# Substitutions in a minibinder against a Paenibacillus DUF1878 protein

The target was a DUF1878 domain-containing protein from Paenibacillus.

Target sequence: MEDLQNKVDRLEFYIGLLRNIAQSPDEFALLDWVIANHLDEHTYEQLMSILKEANQYLISRKETGDGEVMSVHDLSVQLLEVLERNNIPHPERQTKHVIRSAARLPGFLLFDYYVEQL

Starting binder sequence: QSVPDILERLRKRASKAALKGDAEAYRRAIDEGRRGIEENADKLEPHVREFLRGVFDEYDEVARQLAAN

Co-folded model of the target and the binder:
């Protein structure tokens, strides 16, 4: 059973996500998925860290004209590990959903590079 | 009042009440938040309304546990 403080923390986290979802539902499909899968803030932060790192390589390559980016395979493997650790059903399919949803986030327009390879 | 503003006010008031252990203030924050969402339900997609219903159900449980202390 989830203790009272953990429940309070998760509800406050979900209210924060729902603020964004209510304002811009199409952009924040990833946050919908987080709530639908009952994920906590720590797990959300793990996913976002991976996504932000991948995005930073894409931004850097666009700005400098060269440089390596994370491959779609490496991105997928890192996300898959988080999903498997959290017992997400159909984690390979859900990894693709996470990538597609991330491409909709503000500041993630370059993620179409990954979406096109799925 | 926009839905994002209603939700932020709920979050702040519920957090403050929970830190103080003030069950009555916690219940009031939840009730006011629920009322505001009900008044603006037509501005929300059906699945968002369902998420909020679930969140409010869990808030009710927290309020009951705080009141029992």
């Amino acid at each position: 059973m989830e203790d009272l403080q953990n429940k309070v923390d998760r509800l406050e986290f979900y209210i924060g996500l729902l603020r964004n979802i209510a304002q811009s539902p199409d952009e924040f499909a990833l946050l919908d998925w987080v709530i639908a899968n009952h994920l906590d803030e720590h797990t959300y932060e793990q996913l976002m860290s991976i996504l932000k790192e991948a995005n930073q390589y894409l931004i850097s390559r666009k700005e400098t004209g060269d440089g390596e980016v994370m491959s779609v395979h490496d991105l997928s493997v890192q996300l898959l590990e988080v999903l498997e650790r959290n017992n997400i059903p159909h984690p390979e399919r859900q990894t693709k959903h996470v990538i597609r949803s991330a491409a909709r986030l503000p500041g993630f327009l370059l993620f179409d590079y990954y979406v096109e390879q799925l | 009042q926009s839905v994002p503003d209603i939700l932020e006010r709920l979050r702040k008031r519920a957090s403050k009440a929970a830190l103080k252990g003030d069950a009555e203030a916690y219940r009031r924050a939840i009730d006011e938040g629920r009322r505001g969402i009900e008044e603006n339900a037509d501005k929300l997609e059906p699945h968002v309304r369902e998420f909020l219903r679930g969140v409010f159900d869990e808030y009710d449980e927290v309020a009951r546990q705080l009141a029992a202390n």

All structures and binding changes described here were predicted by computation, not observed in experiments.

Trial 1. According to the prediction, the E58L variant bound the target far worse than the starting design. Glu58, in the binder's third helix, had formed a salt bridge with target Arg10 and rested against target Leu11, though it also lay near the like charge of target Glu2. Leucine kept the Leu11 contact and reached target Lys7, but could not pair with the arginine. That pairing apparently outweighed any benefit of a more hydrophobic side chain, and Glu58 was retained.

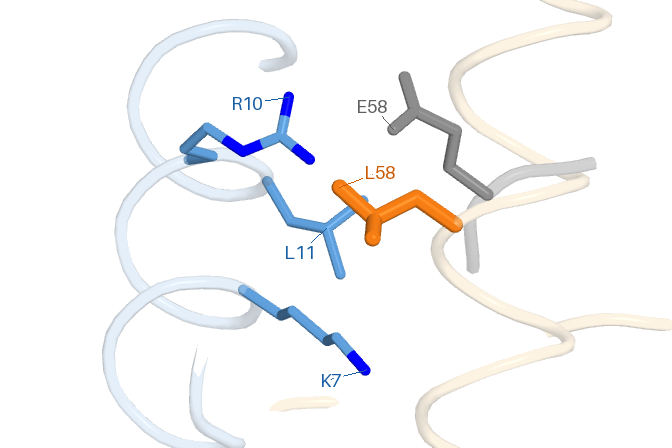
The E58L site beside target Lys7, Arg10 and Leu11, with the old side chain in gray, the new one in orange and target residues in blue. Each close-up shows one of several predicted models, with close polar atoms joined by dashes; the text goes by what most predictions agree on, which may be fewer bonds.

Trial 2. Y59L was a winner for predicted binding. Tyr59, also in the binder's third helix, had lain against target Leu11 and Ile15, whereas the leucine in this model engaged only Leu11. The contacts alone therefore did not explain the gain. A smaller aliphatic side chain may have fitted this nonpolar surface more comfortably than an aromatic ring bearing a hydroxyl. The variant became the running best.

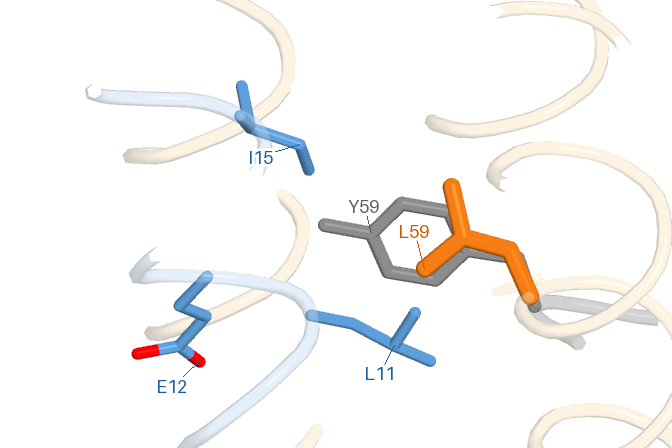
The Y59L site with target Leu11, Glu12 and Ile15.

Trial 3. F51R was predicted to improve binding greatly. In the binder's third helix, Phe51 had packed against target Leu18, Ile35 and Ala36, and also against the acidic Asp32. Arginine preserved the nonpolar contacts and made a salt bridge with Asp32, so its long stem and charged tip probably suited this mixed surface better. Binder Leu44 and Val48 also settled onto target Ala22, and Val48 onto target Pro25, while binder His47 lost its hydrogen bond to Asp32 and binder Glu61 its salt bridge with target Lys7. F51R joined Y59L in the running best.

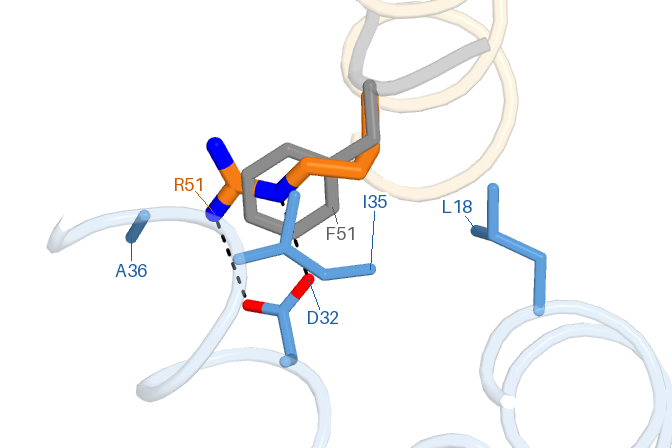
The F51R site with target Leu18, Asp32, Ile35 and Ala36.

Trial 4. The L7A variant was predicted to bind worse than the running best. Leu7, in the binder's first helix, had nestled against target Ile15, Leu18 and Arg19. Alanine only grazed Ile15 and Arg19 and no longer reached Leu18. New contacts from binder Val3 to target Ala22 and from binder Pro4 to Arg19 evidently did not compensate for the hydrophobic packing removed. Leucine was kept.

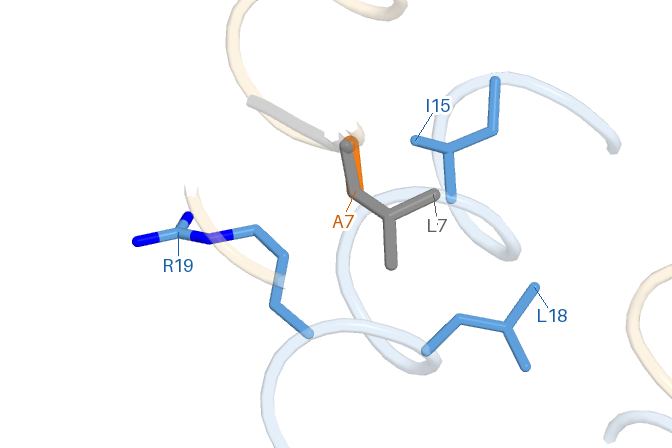
The L7A site with target Ile15, Leu18 and Arg19.

Trial 5. E8K was best described as neutral for predicted binding. Glu8, in the binder's first helix, had lain along target Arg19 and formed a salt bridge with it. Lysine still lay along the arginine but placed a positive charge beside it. Meanwhile, hydrogen bonds appeared from the backbone of binder Pro4 to Arg19, and from binder Arg11 to the backbone of target Glu12. Either the salt bridge was worth little or these bonds offset its loss. The running best kept Glu8.

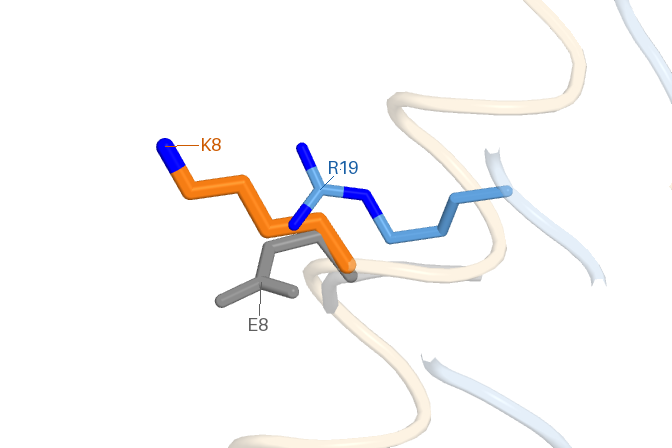
The E8K site with target Arg19.

Trial 6. R51N was expected to impair binding. Asparagine made a hydrogen bond to target Asp32 and still touched target Ile35, but it lacked the salt bridge of binder Arg51 and its contacts with target Leu18 and Ala36. Binder His47 regained its hydrogen bond to Asp32, while binder Leu44 and Val48 lost their packing against the target. A short, neutral polar group seemed only a partial replacement for arginine's reach and charge, and Arg51 stayed.

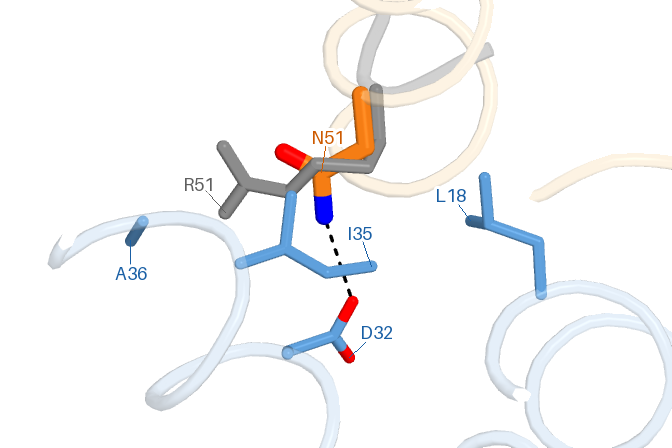
The R51N site with target Leu18, Asp32, Ile35 and Ala36.

Trial 7. According to the prediction, the N69S variant bound about as well as the running best. Asn69, the binder's last residue, lay beyond the third helix and only brushed target Leu4. Serine made no lasting contact, and binder Val62 slipped away from target Val8. With so little interaction at this end of the chain, a smaller side chain presumably had little to lose. The substitution was not adopted.

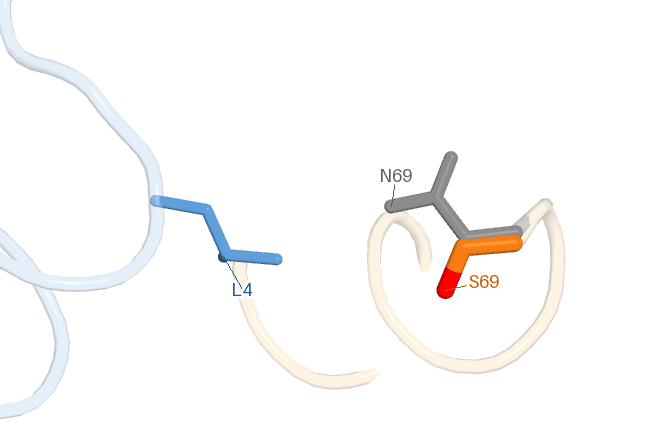
The N69S site with target Leu4.

Trial 8. L44N counted as neutral for predicted binding. Leu44, in the loop before the binder's third helix, had rested on target Ala22, which the polar asparagine scarcely reached. Elsewhere, binder Val3 picked up Ala22, and binder Val62 exchanged target Val8 for target Leu11. The loop's small hydrophobic contact thus appeared minor or easily replaced. The running best was unchanged.

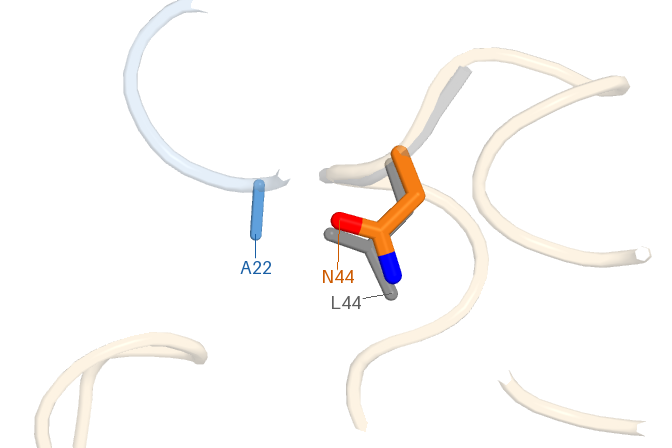
The L44N site with target Ala22.

Trial 9. V48H was predicted to weaken binding. Val48, early in the binder's third helix, had fitted against target Ala22 and Pro25. Histidine kept Pro25 but met target Ile21 in place of Ala22. Binder Val3 and Pro4 gained contact with Ala22, but binder Leu44 lost it, and binder Arg51 came away from target Leu18. The larger, more polar ring may have disturbed the seating of its neighbors, and valine was retained.

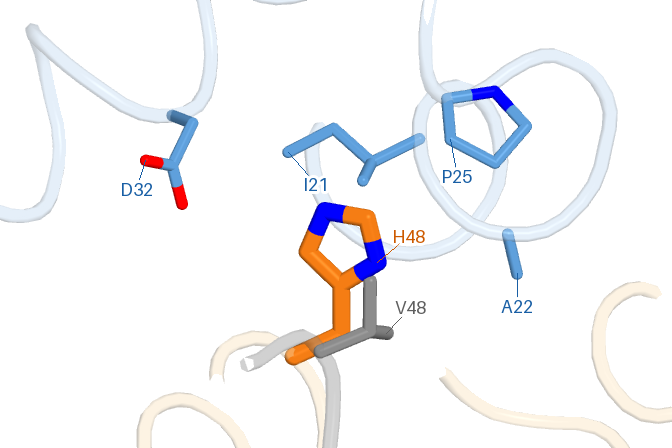
The V48H site with target Ile21, Ala22, Pro25 and Asp32.

Trial 10. The L44I variant was predicted to bind much like the running best. Isoleucine, which branches closer to the backbone, lost this binder loop's contact with target Ala22 and found no steady replacement. Binder Glu45 also moved away from the like charge of target Asp26, and binder Val62 left target Val8. Together with L44N, this suggested that packing at position 44 was dispensable. Leu44 remained.

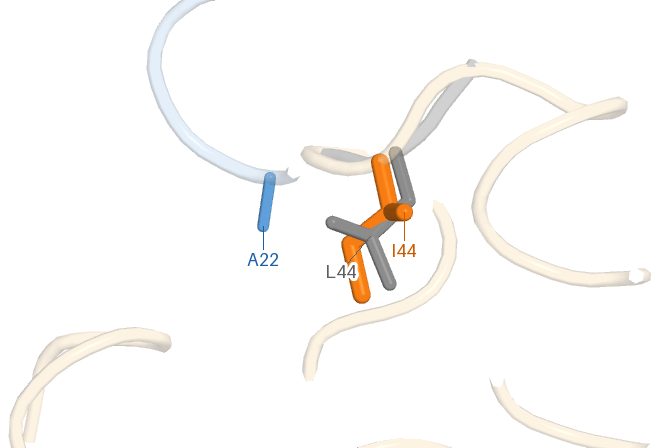
The L44I site with target Ala22.

Trial 11. E61A also qualified as neutral for predicted binding. Glu61, in the binder's third helix, had only glanced against target Lys7 in the running best, their salt bridge having disappeared with F51R. Alanine had no stable contact with the target, while binder Gln65 formed a hydrogen bond to Lys7 and binder Val62 again left target Val8. Unlike Glu58, this glutamate seemed to contribute little. The substitution was not carried forward.

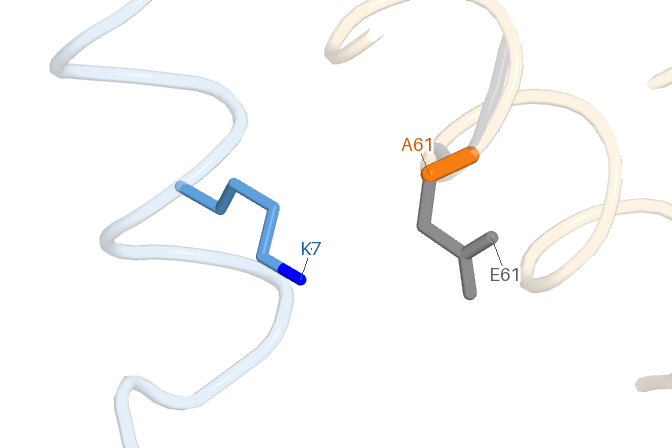
The E61A site with target Lys7.

Trial 12. L7W was expected to impair binding severely. Tryptophan touched the same target residues as binder Leu7 had, namely Ile15, Leu18 and Arg19. However, binder Glu8 no longer packed against Arg19, nor binder Arg51 against Leu18, which hinted that the bulky ring crowded the interface. Since alanine had also fared worse, the site appeared to need a hydrophobic side chain of intermediate size. Leu7 was kept.

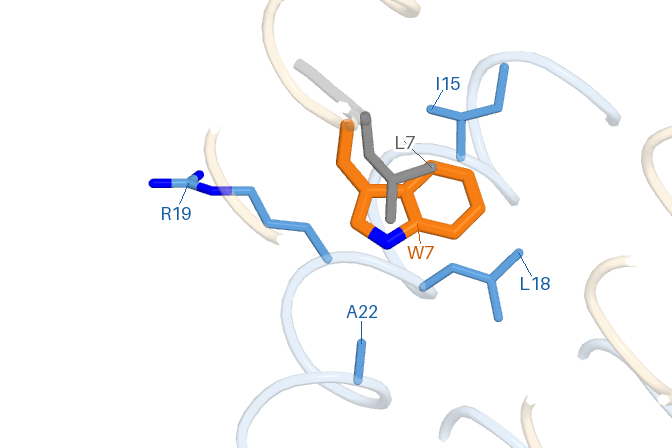
The L7W site with target Ile15, Leu18, Arg19 and Ala22.

Trial 13. According to the prediction, the V55L variant bound about the same as the running best. Val55, midway along the binder's third helix, had contacted target Tyr14 and Leu18. Leucine kept Leu18 and traded Tyr14 for target Leu11 and Ile15. Binder Leu59, which did reach Ile15 in the running best, lost that contact. The extra carbon seemed to redistribute the hydrophobic packing without improving it, so Val55 stayed.

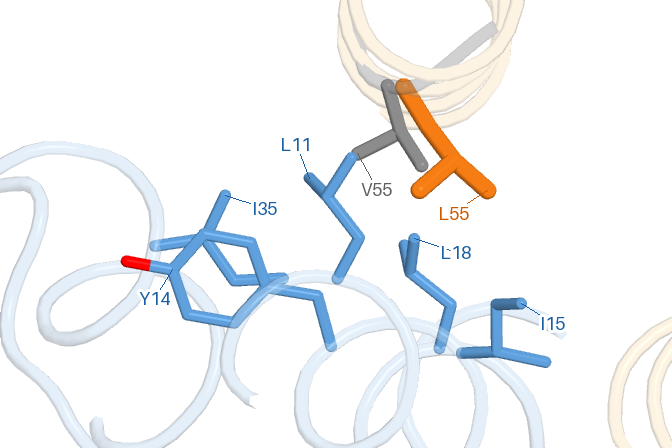
The V55L site with target Leu11, Tyr14, Ile15, Leu18 and Ile35.

Trial 14. N69E could be called neutral for predicted binding. Like the asparagine it replaced, glutamate at the binder's C-terminus made only fleeting contact with target Leu4, and the other contacts were unchanged. The added negative charge found no partner, which probably explained its lack of effect. It was not adopted.

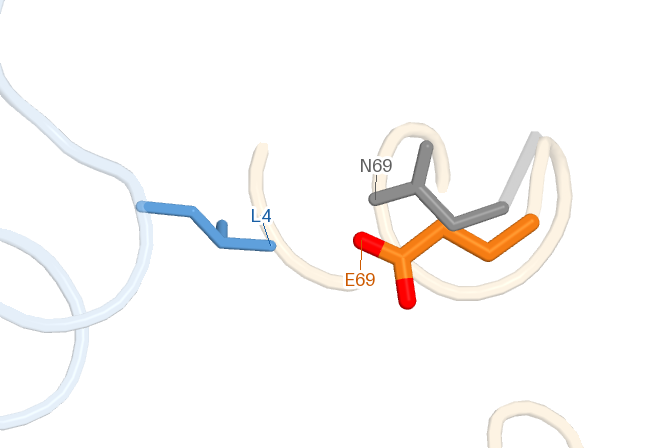
The N69E site with target Leu4.

Trial 15. R51P was predicted to weaken binding greatly. Proline gave up binder Arg51's salt bridge with target Asp32 and its contact with target Ala36, and it hardly reached target Leu18 and Ile35. Binder Leu44 and Val48 withdrew from target Ala22, and binder Arg11 came near the like charge of target Arg19. Proline offered neither arginine's charge nor asparagine's hydrogen bond and, lacking a backbone amide hydrogen, may also have distorted the third helix. Arg51 was retained.

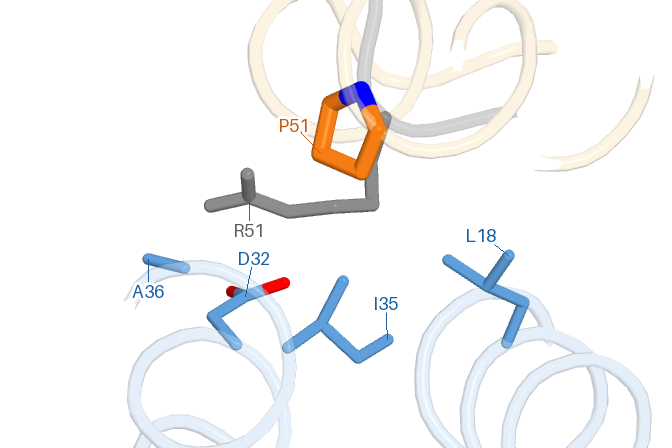
The R51P site with target Leu18, Asp32, Ile35 and Ala36.

Trial 16. The N69W variant was predicted to bind about as well as the running best. Despite its large ring, tryptophan at the binder's end merely skimmed target Leu4, as asparagine had, and binder Val62 lost contact with target Val8. Small, acidic and aromatic replacements had now all behaved alike, suggesting that position 69 lay outside the working interface. The running best was unchanged.

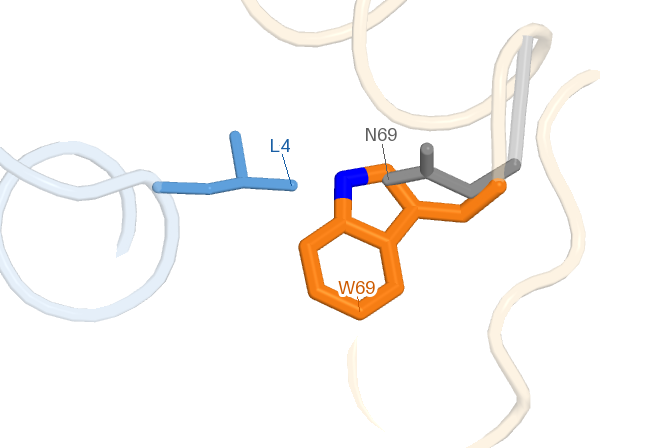
The N69W site with target Leu4.

Trial 17. E8A ranked as neutral for predicted binding. Alanine still touched target Arg19 but could not form the salt bridge made by binder Glu8. The hydrogen bonds seen with E8K returned, linking the backbone of binder Pro4 to Arg19 and binder Arg11 to the backbone of target Glu12, and binder Val3 met target Ala22. With both reversal and removal of the charge tolerated, this salt bridge appeared replaceable. The substitution was not carried forward.

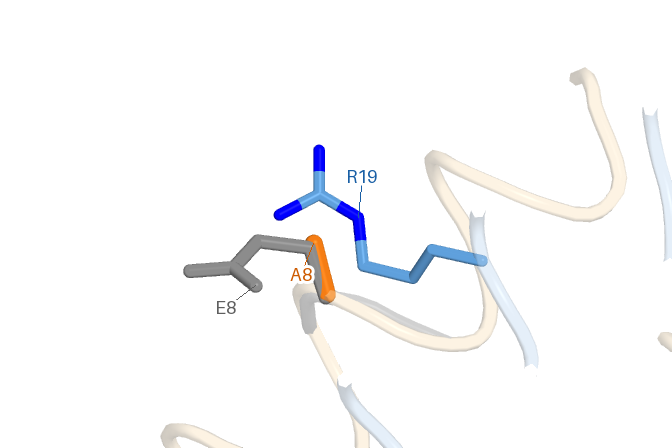
The E8A site with target Arg19.

The best design overall was F51R/Y59L, reached in trial 3. It was predicted to bind far better than the starting design, and its interface was modeled with confidence.

Final binder sequence: QSVPDILERLRKRASKAALKGDAEAYRRAIDEGRRGIEENADKLEPHVRERLRGVFDELDEVARQLAAN

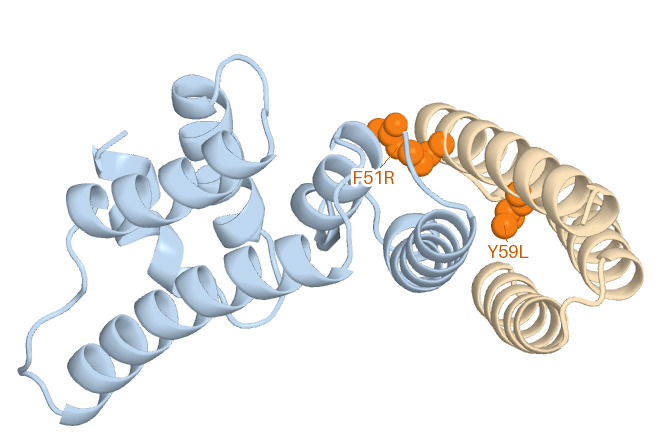
The final complex, with the target in pale blue, the binder in pale orange and the F51R/Y59L side chains as orange spheres.

For this target, the predictions favored closely fitted aliphatic side chains along the helical surface formed by target Leu11, Ile15, Leu18 and Ala22. On the binder, leucine served best at position 7 and was preferred to tyrosine at 59, valine was preferred to histidine at 48, and valine and leucine did about equally well at 55. Binder Leu52 and Val62 also packed against the target but were never varied, so their importance remained untested.

The predictions also favored charge pairing where the same side chain could pack against nonpolar neighbors. Binder position 51 called for arginine, which paired with target Asp32 while lying against target Leu18, Ile35 and Ala36. Binder position 58 called for glutamate, which paired with target Arg10 while resting on target Leu11. By contrast, binder positions 8, 44, 61 and 69 tolerated every substitution tried without a clear gain, even the loss of the salt bridge to target Arg19.

The choices to avoid, on these predictions, were a very small or very bulky side chain at binder position 7, the larger rings tried at 48 and 59, a hydrophobic replacement for the acid at 58, and an uncharged residue at 51, especially phenylalanine or proline.